The binder covered a surface of a Bacillota DUF2577 domain-containing protein where largely hydrophobic strands met loops bearing polar and charged groups. All structures and binding changes described here were computed predictions, not laboratory measurements.

Target sequence: MANLNESIKKVALAAVNEGEPATFCFGTVTSASPLKIQVQDDQKLLLTKEFLVLTKNVIDYDTEVQITWETELENGPDSHKHEIKGKKKVKILNALKQNDKVVMIKQQGGQKYLVIDKIMG

Starting 85-residue minibinder: SKRERRALLLAVMRVVKNHVKQGPGSPLAKLLIRALRNTVKLYARKGYLSPRETRAAERLVDVLEKSRDPKDYDRAFNAVVAAFQ

Folding the sequences together gives this model.
Amino acid sequence: MANLNESIKKVALAAVNEGEPATFCFGTVTSASPLKIQVQDDQKLLLTKEFLVLTKNVIDYDTEVQITWETELENGPDSHKHEIKGKKKVKILNALKQNDKVVMIKQQGGQKYLVIDKIMG
Amino acid sequence: SKRERRALLLAVMRVVKNHVKQGPGSPLAKLLIRALRNTVKLYARKGYLSPRETRAAERLVDVLEKSRDPKDYDRAFNAVVAAFQ
């Protein structure tokens, strides 16, 4: 008997804490600079950069790659079929452009949208 | 339209599969899998998916969560493609 009210409180707290679950939503880039994304699925929401968290899949970024290849036609008898390894600094050009479609996650209970990747529709 | 929504969900499943392959069991993979499961449930509830399509999508989500073998991911995704035909 003493715990009936506690059980009711636990159910009510669980219902509040379970808010709207995170789902995928979609957007269309309406402007690249400044970045603006129009949300397509729920409402006519226009997201500016303060509401967005961008992944590497949707930005330009610098990285290093290791390129490995074998020499086959190199001159010099000592270098036949040697493995050549080189680190190259590259820029990955993934930045969003106008009219790109993206998939996002709206964080549960938050104001932020995580932009996961571009999609082709 | 239902057709457009199904096509978008299929595209999302492909994206999630590819990201999970890059880091099975990672925090990002877990987030993506949870969001995908919720989205499949939502679409089923709204009538966008048949029971056959829903079962195939839910199996893909389960495989992405429980398996660490990328070949399992591809097989489960191919089953979704077949079900969505």
């Amino acid at each position: 008997m003493a715990n009936l009210n506690e059980s009711i409180k636990k159910v009510a707290l669980a219902a509040v804490n379970e808010g709207e679950p995170a789902t995928f939503c979609f957007g269309t880039v309406t402007s690249a600079s400044p970045l603006k994304i129009q949300v397509q699925d729920d409402q006519k929401l226009l997201l500016t950069k303060e509401f967005l968290v961008l992944t590497k899949n949707v930005i330009d970024y610098d990285t290093e790659v290791q390129i490995t290849w074998e020499t086959e036609l190199e001159n010099g008898p000592d270098s036949h079929k040697h493995e050549i390894k080189g680190k190259k600094k590259v820029k990955i050009l993934n930045a969003l452009k106008q009219n790109d479609k993206v998939v996002m996650i709206k964080q549960q209970g938050g104001q932020k949208y995580l932009v996961i990747d571009k999609i082709m529709g | 339209s239902k057709r457009e929504r199904r096509a978008l969900l299929l595209a999302v499943m492909r994206v999630v599969k590819n990201h999970v392959k890059q880091g099975p069991g990672s925090p990002l993979a877990k987030l993506l899998i949870r969001a995908l499961r919720n989205t499949v449930k939502l679409y089923a509830r709204k009538g966008y998916l048949s029971p056959r399509e829903t079962r195939a999508a839910e199996r893909l989500v389960d495989v992405l969560e429980k398996s660490r073998d990328p070949k399992d991911y591809d097989r489960a995704f191919n089953a979704v493609v077949a079900a969505f035909q």

Binder helices 1 and 2 formed the starting interface. Their Val12, Val16, Leu32, Ala35 and Leu36 gathered around target Phe24, while binder Arg5 formed a salt bridge with target Asp41. Each design was built from, and compared with, the best so far, termed the incumbent.

## Design 1: Position 43

Tyr43 to Trp, when placed in the starting binder, left predicted binding about where it was. This helix 2 tyrosine only grazed target Phe26, and tryptophan found no stable partner, suggesting that little was at stake. The mutation was not kept.

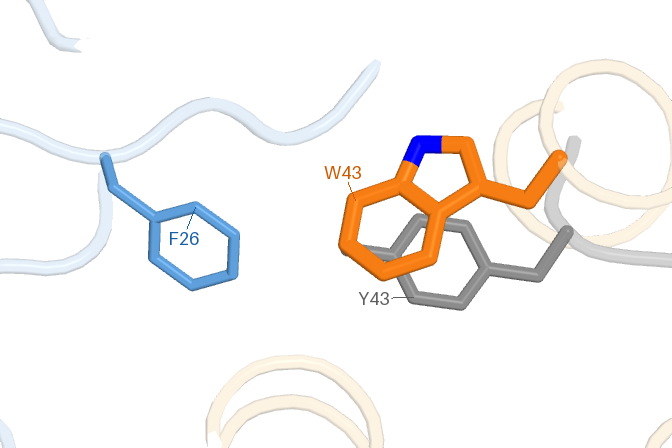
Tyr43 to Trp near target Phe26, with the old side chain gray, the new one orange and target residues blue. Throughout, dashed lines are the polar contacts of just the one model drawn; the text goes by what most predictions agree on, which may be fewer bonds.

## Design 2: Position 12

Val12 to Trp hardly moved predicted binding and was set aside. From helix 1, the larger ring kept target Phe26 and Val103 but exchanged Phe24 for Asp117 and Ile119, so gains and losses may have cancelled.

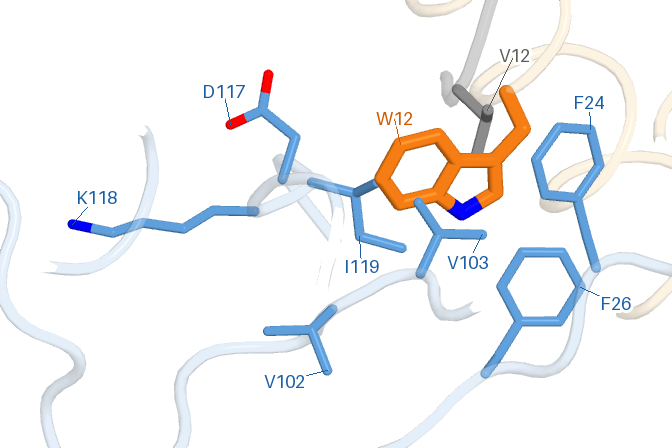
Val12 to Trp among target Phe24, Phe26, Val103, Asp117 and Ile119.

## Design 3: Position 8

Leu8 to Gln was expected to strengthen the complex greatly. Glutamine preserved this helix 1 position's packing against target Phe26 and added a hydrogen bond to target Gln40. Its methylene stem and amide tip probably suited this boundary between aromatic and polar surface. This design became the incumbent.

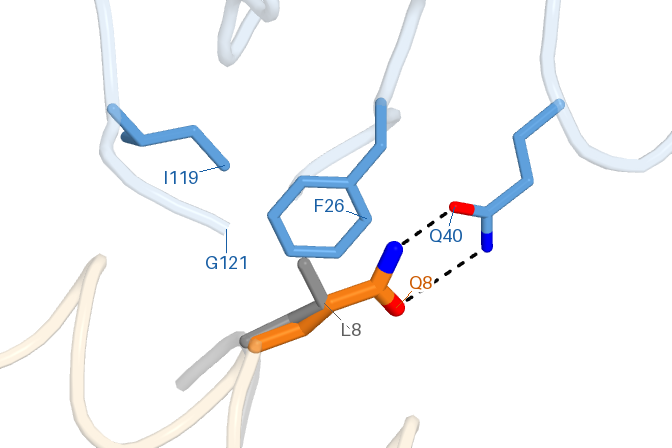
Leu8 to Gln with target Phe26, Gln40 and Ile119.

## Design 4: Position 42

The Leu42 to Phe variant showed reduced predicted binding and was discarded. Leucine on helix 2 brushed target Thr23, whereas phenylalanine made no lasting contact. So small a loss did not fully explain the result.

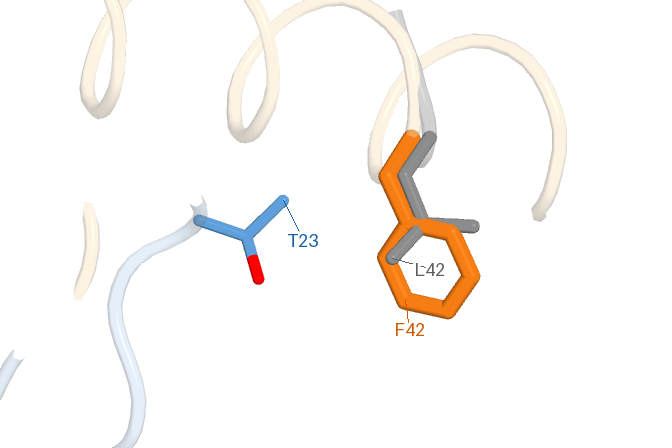
Leu42 to Phe near target Thr23.

## Design 5: Positions 19, 34, 38 and 70

Modelling indicated that His19 to Arg, Arg34 to Asn, Asn38 to Gln and Pro70 to Gly together weakened the interface severely. Position 19 lost hydrogen bonds to target Asn57 and Asp117, and position 38 traded its bond to the target Ala22 backbone for packing against Pro21. Binder Asn34 only skimmed the target, and position 70 on helix 4 remained unengaged. The lost hydrogen bonds were a plausible cause, although no mutation was isolated. None was kept.

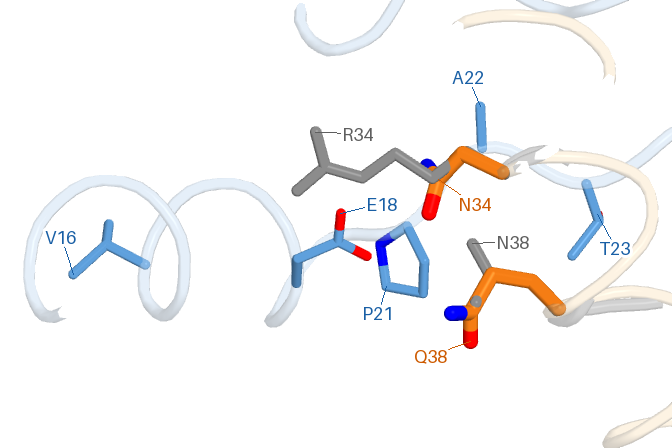
Asn38 to Gln and Arg34 to Asn near target Pro21, Ala22 and Thr23.

## Design 6: Positions 5, 15 and 35

With Arg5 to Met, Val15 to Leu and Ala35 to Leu, predicted binding was worse. Methionine lay against target Gln40 without the salt bridge, position 15 still met target Asp117, and position 35 additionally reached target Ala22 and Thr23. The binder shifted, gaining packing against target Ile119 but losing its His19 hydrogen bonds and its Leu31 contact with target Ile105. The added packing apparently did not compensate, and the incumbent stood.

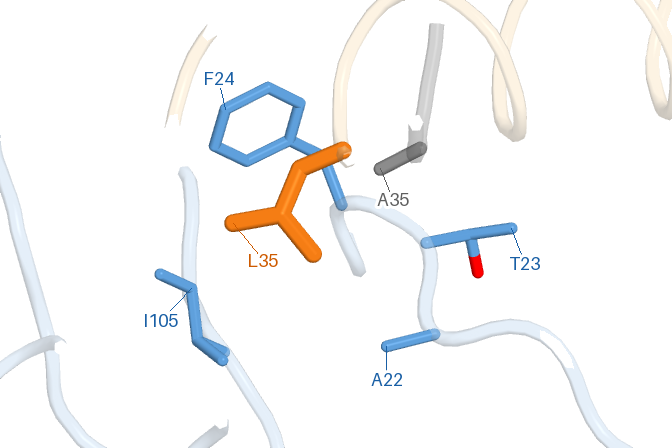
Ala35 to Leu with target Ala22, Thr23, Phe24 and Ile105.

## Design 7: Position 27

Pro27 to Trp, introduced into the incumbent, left predicted binding essentially unchanged and was not retained. Proline on helix 2 had no stable target contact, and even the bulky indole only grazed target Ala12.

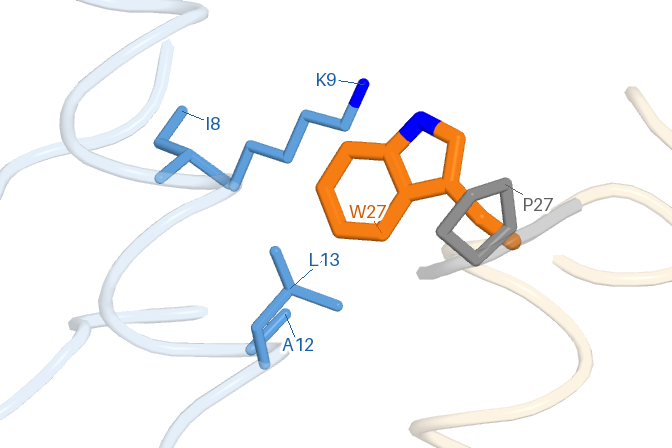
Pro27 to Trp near target Ile8, Lys9, Ala12 and Leu13.

## Design 8: Positions 12, 19 and 32

Val12 to Met, His19 to Trp and Leu32 to Gln sharply impaired predicted binding and were dropped. Previously, binder Val12 and Leu32 had both rested against target Phe24, while binder His19 supplied hydrogen bonds. The variant could not be placed reliably on the target, so its new contacts were unknown.

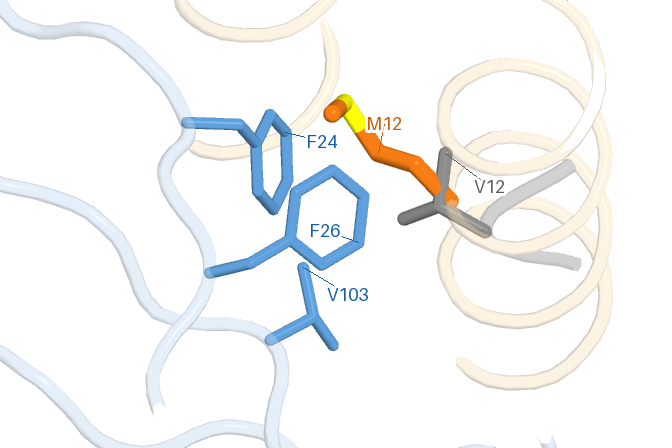
Val12 to Met with target Phe24, Phe26 and Val103.

## Design 9: Position 5

Arg5 to Ala was expected to weaken the complex. Short, uncharged alanine lost the salt bridge from helix 1 to target Asp41 and formed nothing in its place. This single mutation suggested that the charge pair contributed, and arginine stayed.

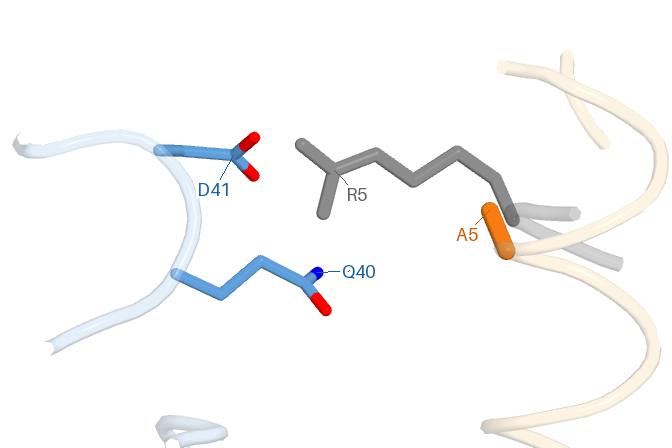
Arg5 to Ala near target Gln40 and Asp41.

## Design 10: Positions 4, 16, 38 and 43

The variant combining Glu4 to Gln, Val16 to Thr, Asn38 to His and Tyr43 to Ile showed greatly reduced predicted binding and was rejected. Binder Glu4 and Tyr43 had been marginal contacts, whereas position 16 had met target Phe24 and position 38 had hydrogen-bonded to the target backbone. The latter positions were likelier causes, but no dependable bound arrangement emerged to confirm this.

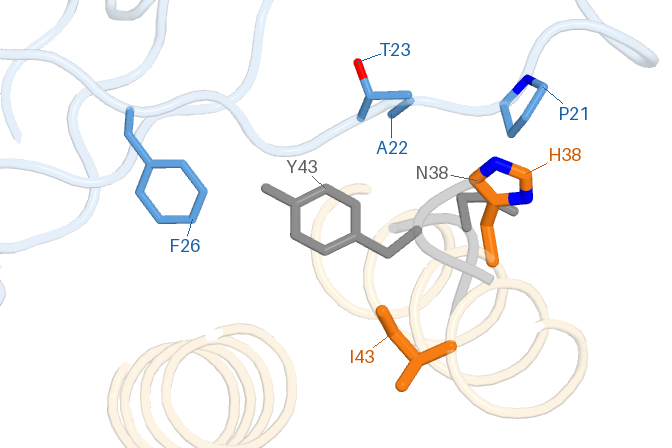
Asn38 to His and Tyr43 to Ile with target Pro21, Ala22, Thr23 and Phe26.

## Design 11: Positions 32, 35, 36 and 38

According to the model, Leu32 to Phe, Ala35 to Val, Leu36 to Lys and Asn38 to Glu weakened the interface drastically. The original residues at 32, 35 and 36 all contacted target Phe24, so added bulk and charge may have disrupted a hydrophobic face. The variant's placement was too uncertain to tell, and it was discarded.

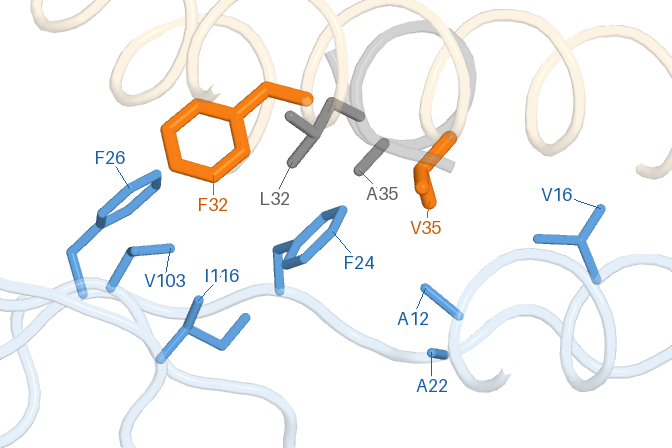
Ala35 to Val and Leu32 to Phe with target Ala22, Phe24 and Ile116.

## Design 12: Positions 27, 53 and 61

With Pro27 to Glu, Glu53 to Asp and Val61 to Ile, predicted binding was largely unaffected. None of these sites on helices 2 and 3 engaged the target consistently, before or after. The incumbent remained.

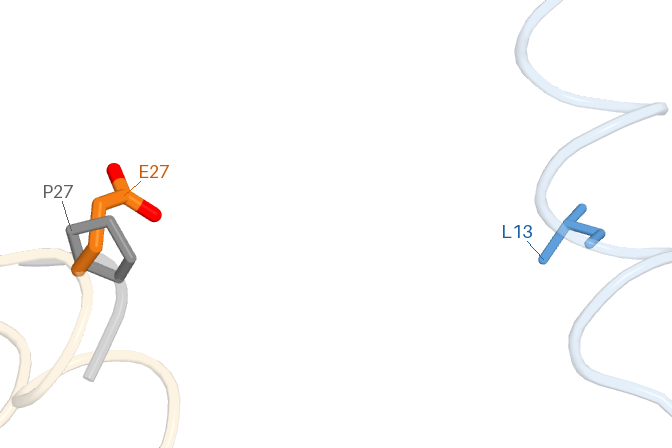
Pro27 to Glu near target Leu13.

## Design 13: Position 32

Leu32 to Ala, when placed in the incumbent, lowered predicted binding steeply. Leucine had nestled against target Phe24 and Ile116, but alanine only skimmed Phe24 and Ile105. Binder Val12, Val15 and Leu36 also lost contact with target Val103, Asp117 and Phe24, respectively. Leucine, which was kept, therefore appeared to help seat both helices.

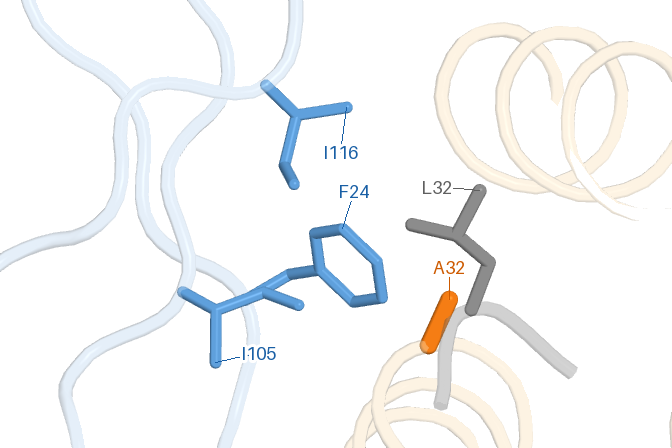
Leu32 to Ala with target Phe24, Ile105 and Ile116.

## Design 14: Positions 11, 34, 36 and 43

Ala11 to Ser, Arg34 to Phe, Leu36 to Ser and Tyr43 to Gln together improved predicted binding. Where alanine had made only glancing contact, binder Ser11 packed against target Met120 and hydrogen-bonded to its backbone. Binder Phe34, Val12 and Thr39 gained packing against target Ala22, Ile119 and Phe24, respectively. These gains apparently outweighed looser contact at positions 36 and 43, although no mutation could be credited alone. All were carried forward.

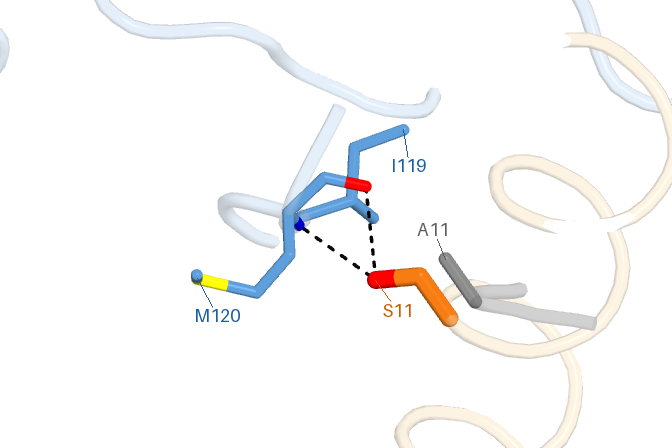
Ala11 to Ser beside target Ile119 and Met120.

## Design 15: Positions 8, 19, 32 and 35

Gln8 to Val, His19 to Gln, Leu32 to Val and Ala35 to Asn were expected to weaken the complex greatly. Positions 8 and 19 lost hydrogen bonds to target Gln40 and Asp117, and the shorter Val32 no longer reached target Phe24. The binder's Arg5 salt bridge and Ser11 hydrogen bond also disappeared. New bonds from binder Asn35 to the target Thr23 backbone and binder Gln22 to target Asn57 seemingly could not compensate. The set was dropped.

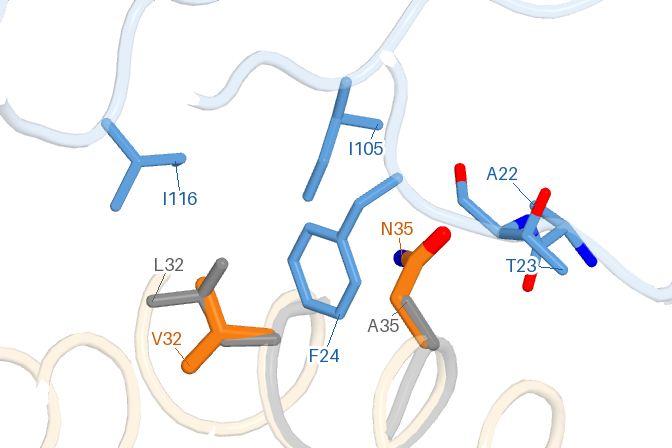
Ala35 to Asn and Leu32 to Val near target Thr23, Phe24 and Ile116, with the old binder overlaid on the new pose.

## Design 16: Positions 34, 35 and 36

The variant carrying Phe34 to Arg, Ala35 to Asn and Ser36 to Leu showed roughly unchanged predicted binding and was not adopted. Leucine regained target Phe24, and asparagine added target Ala22 to the existing packing at position 35. Arginine only brushed the target, however, and binder Thr39 lost its packing against target Phe24, suggesting an even exchange.

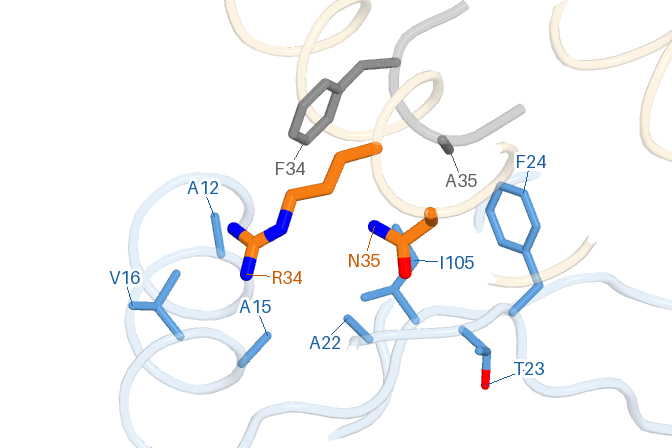
Ala35 to Asn and Phe34 to Arg with target Ala15, Val16, Ala22, Phe24 and Ile105.

## Design 17: Positions 35, 36 and 43

Modelling indicated that Ala35 to Asn, Ser36 to Leu and Gln43 to Tyr strengthened the interface, and they were kept. Asparagine maintained contact with target Phe24 and Ile105, leucine again lay against target Phe24, and tyrosine grazed target Phe26 and Gln40. Binder Leu42 settled against target Thr23, while binder Phe34 and Thr39 lost packing. This design differed from Design 16 only in having Phe34 and Tyr43, implicating one or both, although their sparse contacts did not explain why.

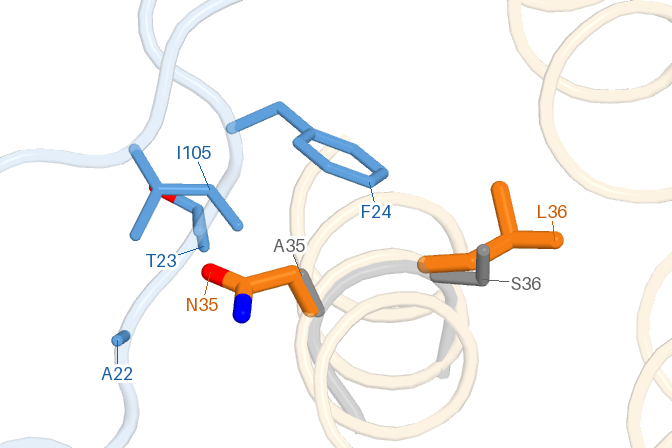
Ala35 to Asn and Ser36 to Leu near target Phe24 and Ile105, with the old binder overlaid on the new pose.

## Final design and target preferences

Design 17 was the best overall, with far better predicted binding than the start. Its net mutations were Leu8 to Gln, Ala11 to Ser, Arg34 to Phe and Ala35 to Asn.

Final sequence: SKRERRAQLLSVMRVVKNHVKQGPGSPLAKLLIFNLRNTVKLYARKGYLSPRETRAAERLVDVLEKSRDPKDYDRAFNAVVAAFQ

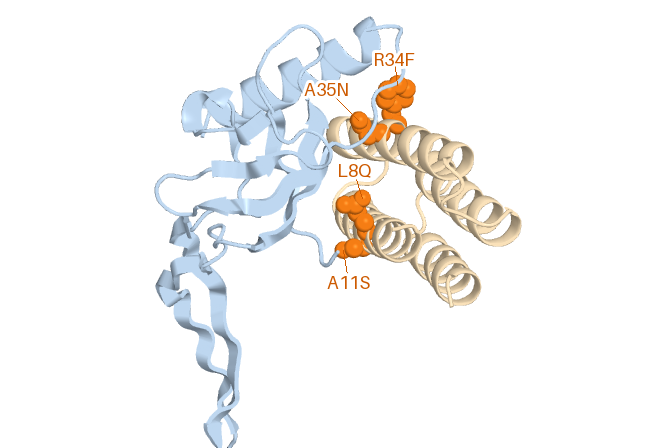
The final complex, with the target pale blue, the binder pale orange and side chains differing from the start as orange spheres.

The predictions favored an aliphatic core of binder Val12, Val16, Leu32 and Leu36 around target Phe24, although position 12 tolerated tryptophan and position 36 accepted serine in one combination. Around this core they favored matched polar partners, most clearly binder Gln8 for target Gln40 and binder Arg5 for target Asp41. Combined mutations also supported hydrogen bonding from binder His19 to target Asn57 and Asp117, and from binder Ser11 and Asn38 to the target backbone. Position 35 accommodated alanine or asparagine.

The predictions disfavored shortening binder Leu32, removing the charge at position 5, placing phenylalanine at 42, or replacing core and hydrogen-bonding residues together. Mutations confined to sites outside the interface offered no predicted gain.